The surface this binder covers on the FlgN protein of Runella is mostly helical, with stretches of leucines and aromatic rings bordered by charged side chains. The binder is an 89-residue minibinder that lays two helices against it.

Target sequence: MSLSPTPSQNNTVLFWEAVLEKELVNVVALLEKKQTRLFLLRNLPFDEQTESNCRTIKFLENELSTFVGLIAVLEQLKDSYIAFSASIADKLISLSVQRDYYRKELMDLMATGGVYPS

Starting binder: MSDDADEESDDPGALREILELLVEFLESANKKLARAVEAIKKSGKPSKESIEKILDEDDEEKEKFVDRVTKKVNRLIRRRRRRDDDDDD

In silico complex, binder last:
Amino acid sequence: MSLSPTPSQNNTVLFWEAVLEKELVNVVALLEKKQTRLFLLRNLPFDEQTESNCRTIKFLENELSTFVGLIAVLEQLKDSYIAFSASIADKLISLSVQRDYYRKELMDLMATGGVYPS
Amino acid sequence: MSDDADEESDDPGALREILELLVEFLESANKKLARAVEAIKKSGKPSKESIEKILDEDDEEKEKFVDRVTKKVNRLIRRRRRRDDDDDD
Repeated sequence: MSLSPTPSQNNTVLFWEAVLEKELVNVVALLEKKQTRLFLLRNLPFDEQTESNCRTIKFLENELSTFVGLIAVLEQLKDSYIAFSASIADKLISLSVQRDYYRKELMDLMATGGVYPS
Repeated sequence: MSDDADEESDDPGALREILELLVEFLESANKKLARAVEAIKKSGKPSKESIEKILDEDDEEKEKFVDRVTKKVNRLIRRRRRRDDDDDD
């Protein structure tokens, strides 16, 4: 018996891991956009360095510091989810396989019922 | 007294709650699907439409469960963002 087809067998368990991963990707993409904007503002010609642009630079610098913390929080949430799901993985696999089995039985009965007139 | 989950459970405790809700959903779904299979086998020849309705209802219950838990996860992420922002204010 192999260790288990866990990654492919229970799409419901993998859904919440994927939700957390999607949020991490979104936060990293926002960070990259803010880094790009900060780079462009810092490289403006002197006559375009308005007080408004300087305030935006300072705001972005503070936001980038906050985003590093948010990424760390999302990584911790993801790691905690992975650790806990491993602790109940056998139960989740068994329940998911059972649901798939019943759904398959219903689909097989539906195909047979379609062949036999009622 | 309590289920070992705090009212303001930390993030690992809240994620444990979410996975326990998944177990509950699957157990409930398995009970309903097993009853449906048994009833269909006893009746002999169920209609295609009645089976499709059963499968659609199971899919709808999964969608409701996913929506409920997605809201919980988003609340956890917002709570973390709010705590970081409060230090600036």

All structures and effects described here come from computer prediction, and none has been confirmed by experiment. Each mutant is built on the current lead, the best design so far, and compared with it.

The predicted consequence of N30L is weakened binding. On the binder's first helix, N30 hydrogen-bonds to target Q98 and the backbone of L95 and R99, and rests against Y102. Leucine is similar in size but cannot form those bonds, which may be why the mutant has no reliable placement on the target.

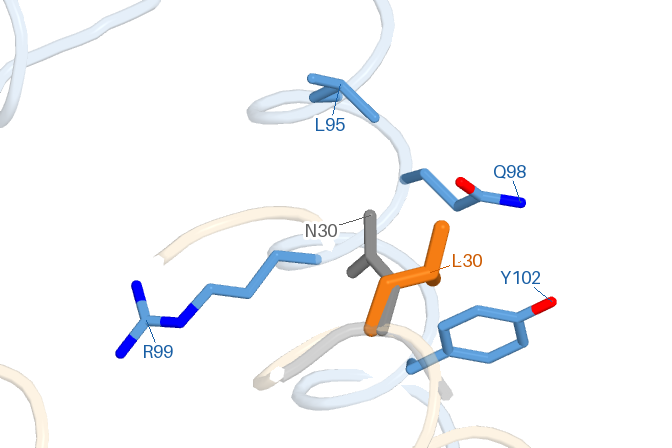
N30L laid onto the earlier pose near target L95, Q98, R99 and Y102, with the old side chain gray, the new one orange and target residues blue. Each close-up shows one of several predicted models, with close polar atoms joined by dashes; some don't hold up in repeat predictions, and the text doesn't count them.

The mutant carrying E52A, T70I and D84K, all on the second helix, is predicted to bind about as before. Alanine keeps only a trace of E52's contact with target M110, isoleucine loses T70's contact with target W16, and position 84 stays clear of the target. Neither contact seems essential.

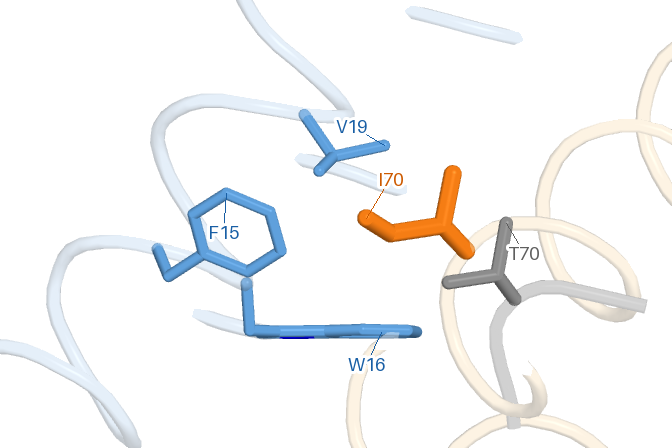
T70I with target F15, W16 and V19.

The next change is L15M, and predicted binding holds steady. Methionine, another flexible hydrophobic residue, takes over leucine's place on the first helix against target L77 and Y81.

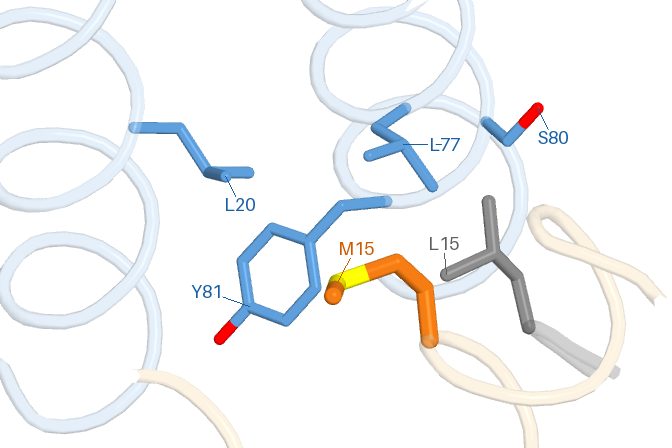
L15M with target L20, L77, S80 and Y81.

With D58L, the model reports impaired binding. On the second helix, D58 forms salt bridges with target R99 and R103. Leucine offers these arginines no countercharge, a likely reason the complex can no longer be modelled with confidence.

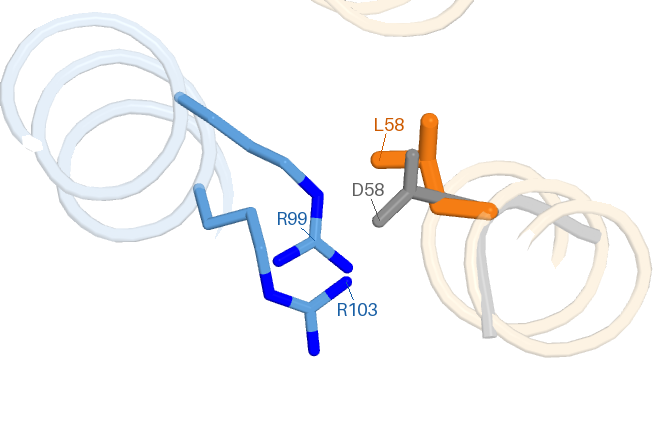
D58L laid onto the earlier pose, with target R99 and R103.

T70A greatly strengthens predicted binding and becomes the current lead. Threonine lay against target W16, whereas alanine sits among target T66, F67 and L70, so this part of the second helix meets a different patch. Binder E63 gains contact with target L30 and a salt bridge to K33. Binder L19 trades target Y81 for L77, and N30 loses its bond to the R99 backbone. A small methyl side chain plausibly lets the helix settle where threonine or isoleucine would fit poorly.

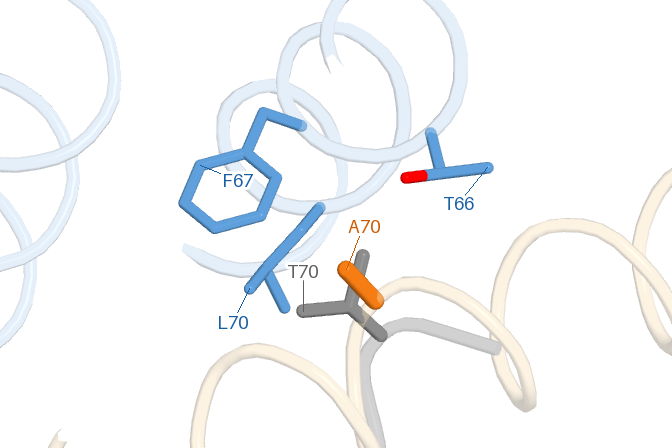
T70A with target T66, F67 and L70, the old binder laid onto the new pose.

For the N30S, V37D and L55D mutant, the interface is predicted to bind far worse, and no dependable pose emerges. Serine shortens the polar side chain that reached target L95 and Q98. The aspartates put charge where V37 met target E105 and L106, and where L55 met R103 and L106. Each could hurt, but their effects cannot be separated.

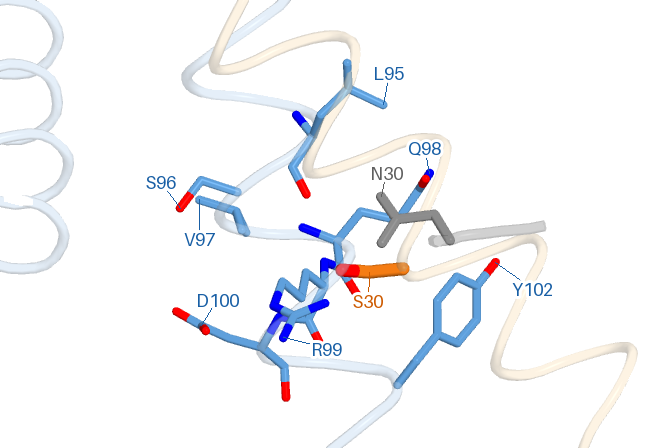
N30S laid onto the earlier pose, with target residues L95 through D100 and Y102.

Next comes A70V, and the outcome is a large decline in predicted binding. Valine still touches target T66, F67 and L70, but binder E63 loses its salt bridge to K33, and other contacts rearrange. Valine branches close to the backbone, as threonine and isoleucine do, and probably holds the helix out of its best position.

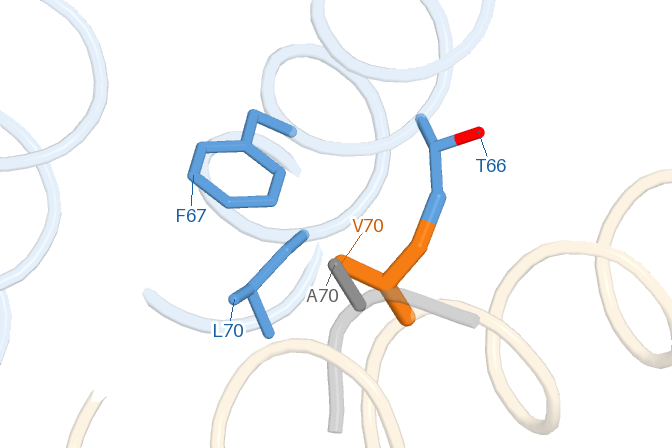
A70V with target T66, F67 and L70.

Modelling L19I gives impaired binding. This first-helix leucine touches target W16, L77 and I88, while isoleucine keeps L77 and exchanges the others for F84 and L92. The two are equally large and both hydrophobic, so shape is the likely difference.

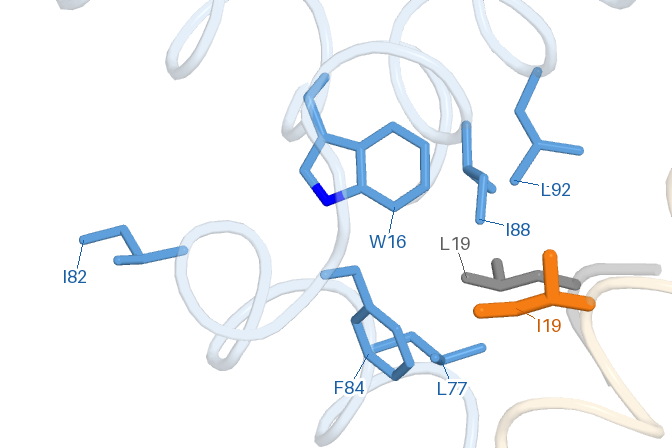
L19I with target W16, L77, I82, F84, I88 and L92.

The expected consequence of N74A is preserved binding. Either side chain rests against target T66 from the second helix, so the amide appears to add little.

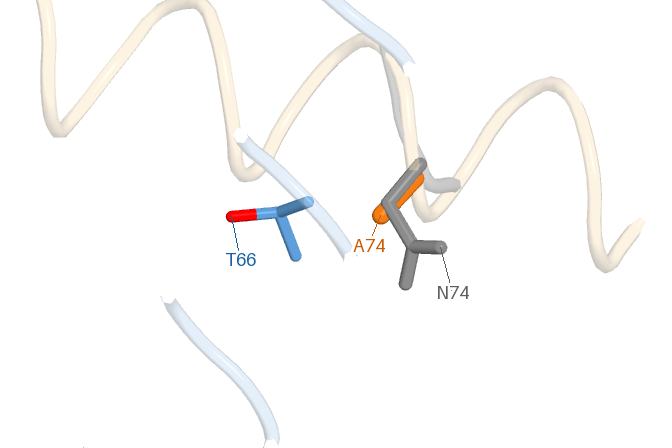
N74A with target T66.

The D6Q mutant is also computed to bind no differently. Neither residue has lasting contact with the target from this spot near the binder's N-terminus.

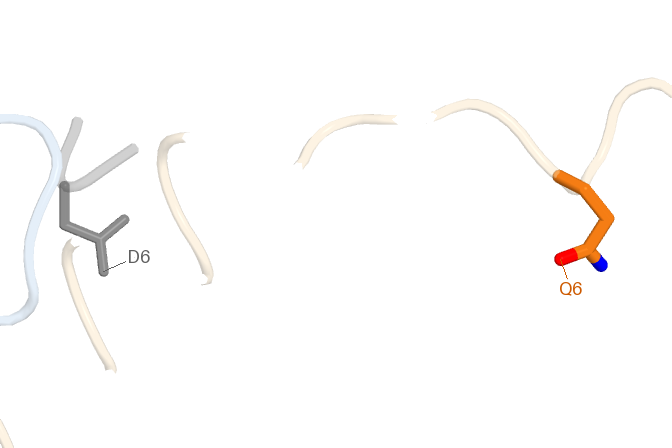
D6Q, the old binder laid onto the new pose, with no target residue close enough to draw.

E8S, I18V and A70W are made together, and predicted binding falls sharply. Position 8 stays off the interface, and valine loses I18's faint contact with target V73. Tryptophan lies against target F15, W16 and V19, away from alanine's patch. The pose shifts, and binder K62 loses its salt bridge to target E23. Bulk at position 70 is the natural suspect, though it is not tested alone.

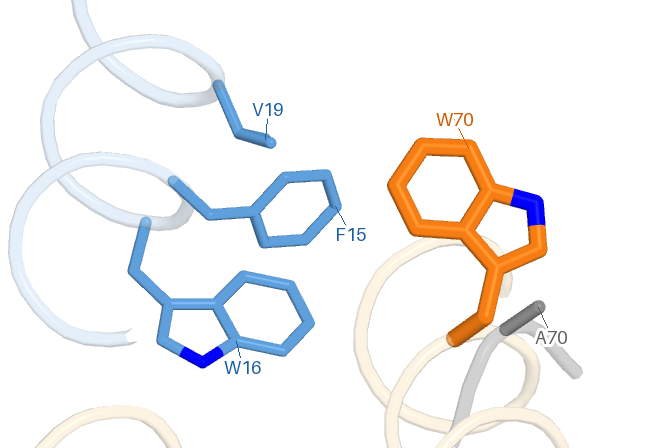
A70W with target F15, W16 and V19, the old binder laid onto the new pose.

For P12K, the model returns improved binding, and this mutant becomes the current lead. Proline had no stable target contact in the previous lead, and lysine only grazes target A83 and F84. Such light contact does not explain the gain, though replacing proline may alter how the first helix begins.

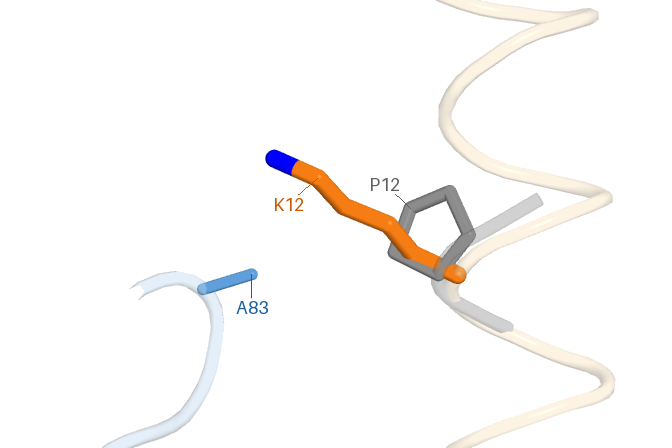
P12K with target A83.

The predicted consequence of V23W is much weaker binding. Tryptophan meets the same target residues as valine, K91, L92 and L95. Farther along the first helix, however, E27 loses its salt bridge to target K91 and N30 loses contact with Y102. Despite new contacts elsewhere, the large ring seems to disturb an already close fit.

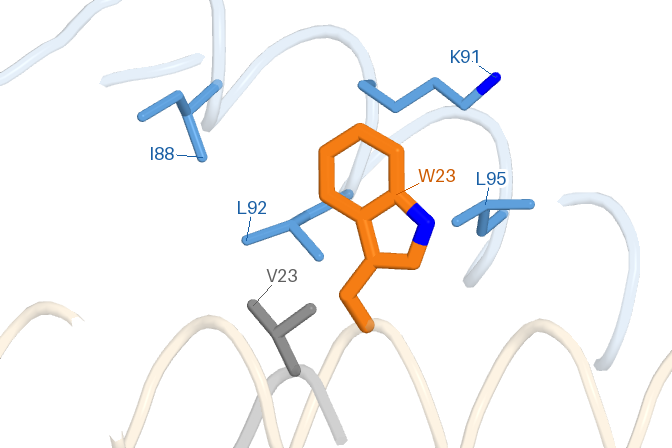
V23W with target I88, K91, L92 and L95.

The I51A mutant is expected to bind much like the current lead. Alanine, early in the second helix, keeps target L106 but gives up L109 and M110. That outer hydrophobic contact is apparently dispensable here.

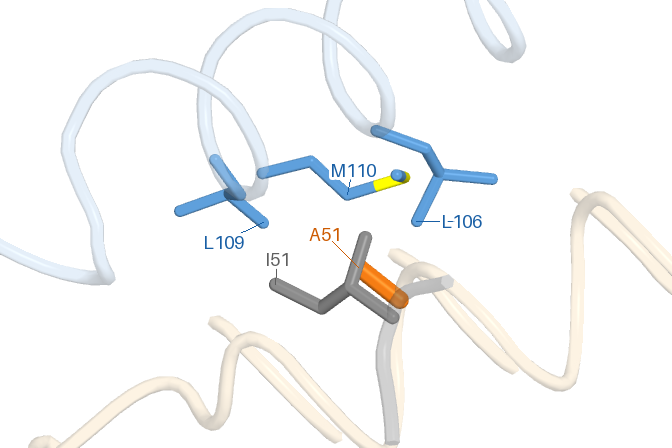
I51A with target L106, L109 and M110.

I18V, K48E and D67E are introduced together, and the outcome is an improvement in predicted binding, making this the current lead. Where I18 only brushed target V73 and L77, valine sits against both and L70. E48 keeps target M110 and adds G113. The longer E67 retains the salt bridge to target K34 and now also lies along K34 and F67, though it remains near the like-charged target E63. No single change can take the credit, and I18V also appeared in a much poorer mutant, alongside A70W.

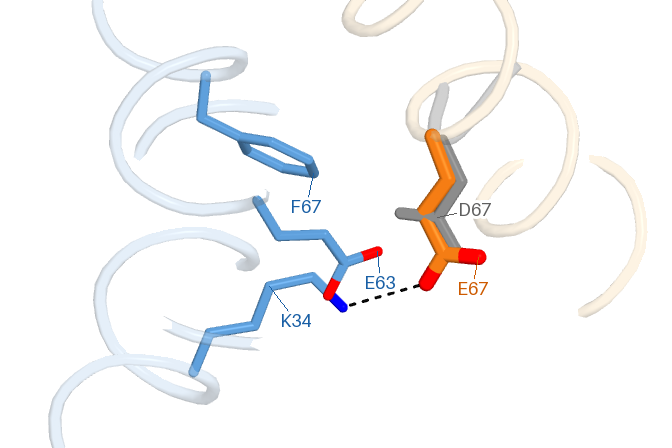
D67E with target K34, E63 and F67.

Model output for V37I, K41R and P46Y is essentially unaltered binding. I37 adds target Y102 to its contacts with E105 and L106, and R41 preserves the salt bridge to E105. In the binder's loop, proline touched only target G114, whereas tyrosine spreads across L109, G113 and G114 and hydrogen-bonds to T112 and the backbone of L109 and G114. The contacts do not explain the lack of gain.

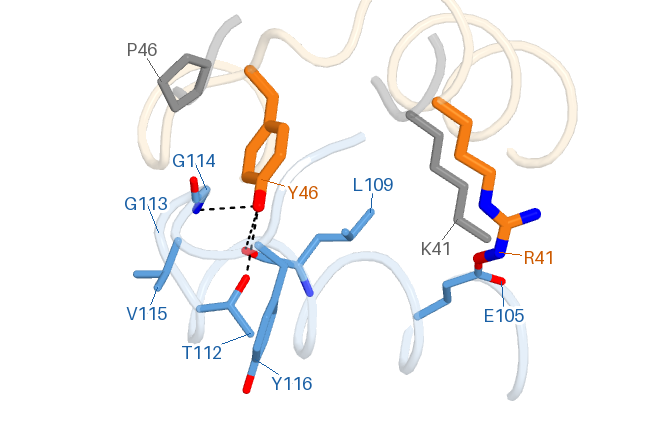
P46Y and K41R with target E105, L109 and residues T112 through Y116.

R16L, L26F and L55E together greatly weaken predicted binding, leaving the binder's position uncertain. R16 only skimmed target F84 and I88, but L26 lay against L95 and R99, and L55 against R103 and L106. Phenylalanine may crowd its site, and glutamate may suit L106 poorly. Both mutants with an acid at position 55 fare badly, though both carry other changes.

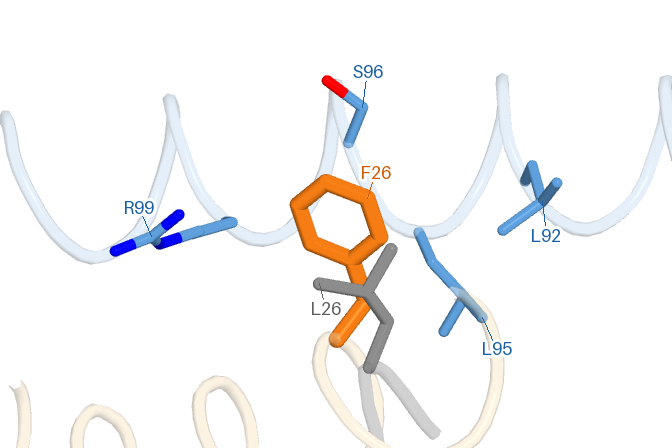
L26F with target L92, L95, S96 and R99.

With P46Y alone, the interface is predicted to bind about the same. Tyrosine again covers target L109, G113 and G114, this time hydrogen-bonding to the backbone of each. Extra contact with this target loop seems to count for little.

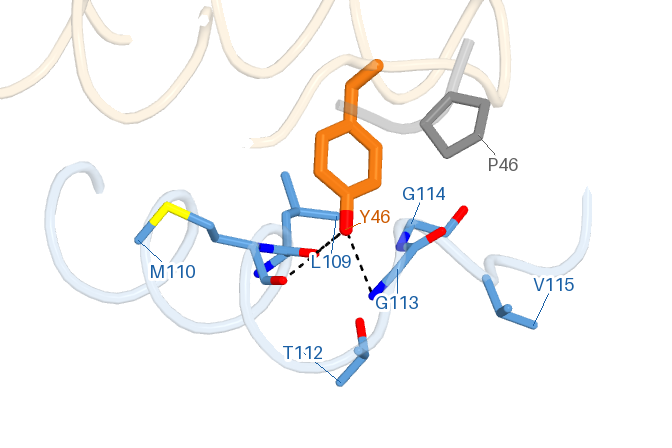
P46Y with target L109, M110 and residues T112 through V115.

The best design overall carries T70A, P12K, I18V, K48E and D67E. It has a confidently modelled interface and is predicted to bind far better than the starting binder.

Final sequence: MSDDADEESDDKGALREVLELLVEFLESANKKLARAVEAIKKSGKPSEESIEKILDEDDEEKEKFVERVAKKVNRLIRRRRRRDDDDDD

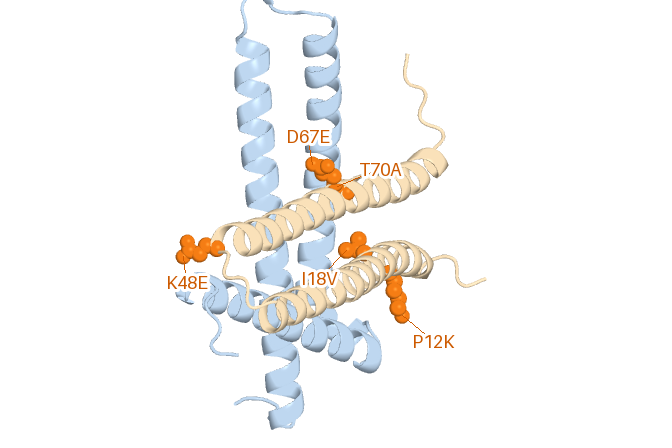
The whole final complex, with the target pale blue, the binder pale orange and side chains that differ from the start as orange spheres.

The predictions favor a binder that pairs well-fitted hydrophobic side chains with specific polar partners. They prefer alanine at binder position 70, against target T66, F67 and L70, leucine at 19, toward W16 and I88, and a compact valine at 23, beside L92 and L95. Position 30 suits asparagine, bonding to target Q98 and the L95 backbone, and position 58 suits an acid facing R99 and R103. Lysine is preferred to proline at 12, and V18, E48 and E67 are favored as a set.

The predictions argue against branched or bulky residues at 70, isoleucine at 19, tryptophan at 23 and leucine in place of N30 or D58. Less certainly, they discourage acids next to target L106. Binder positions 6, 15, 46, 51 and 74 tolerate the changes tried, and adding contacts at the edge of the site does not by itself improve predicted binding.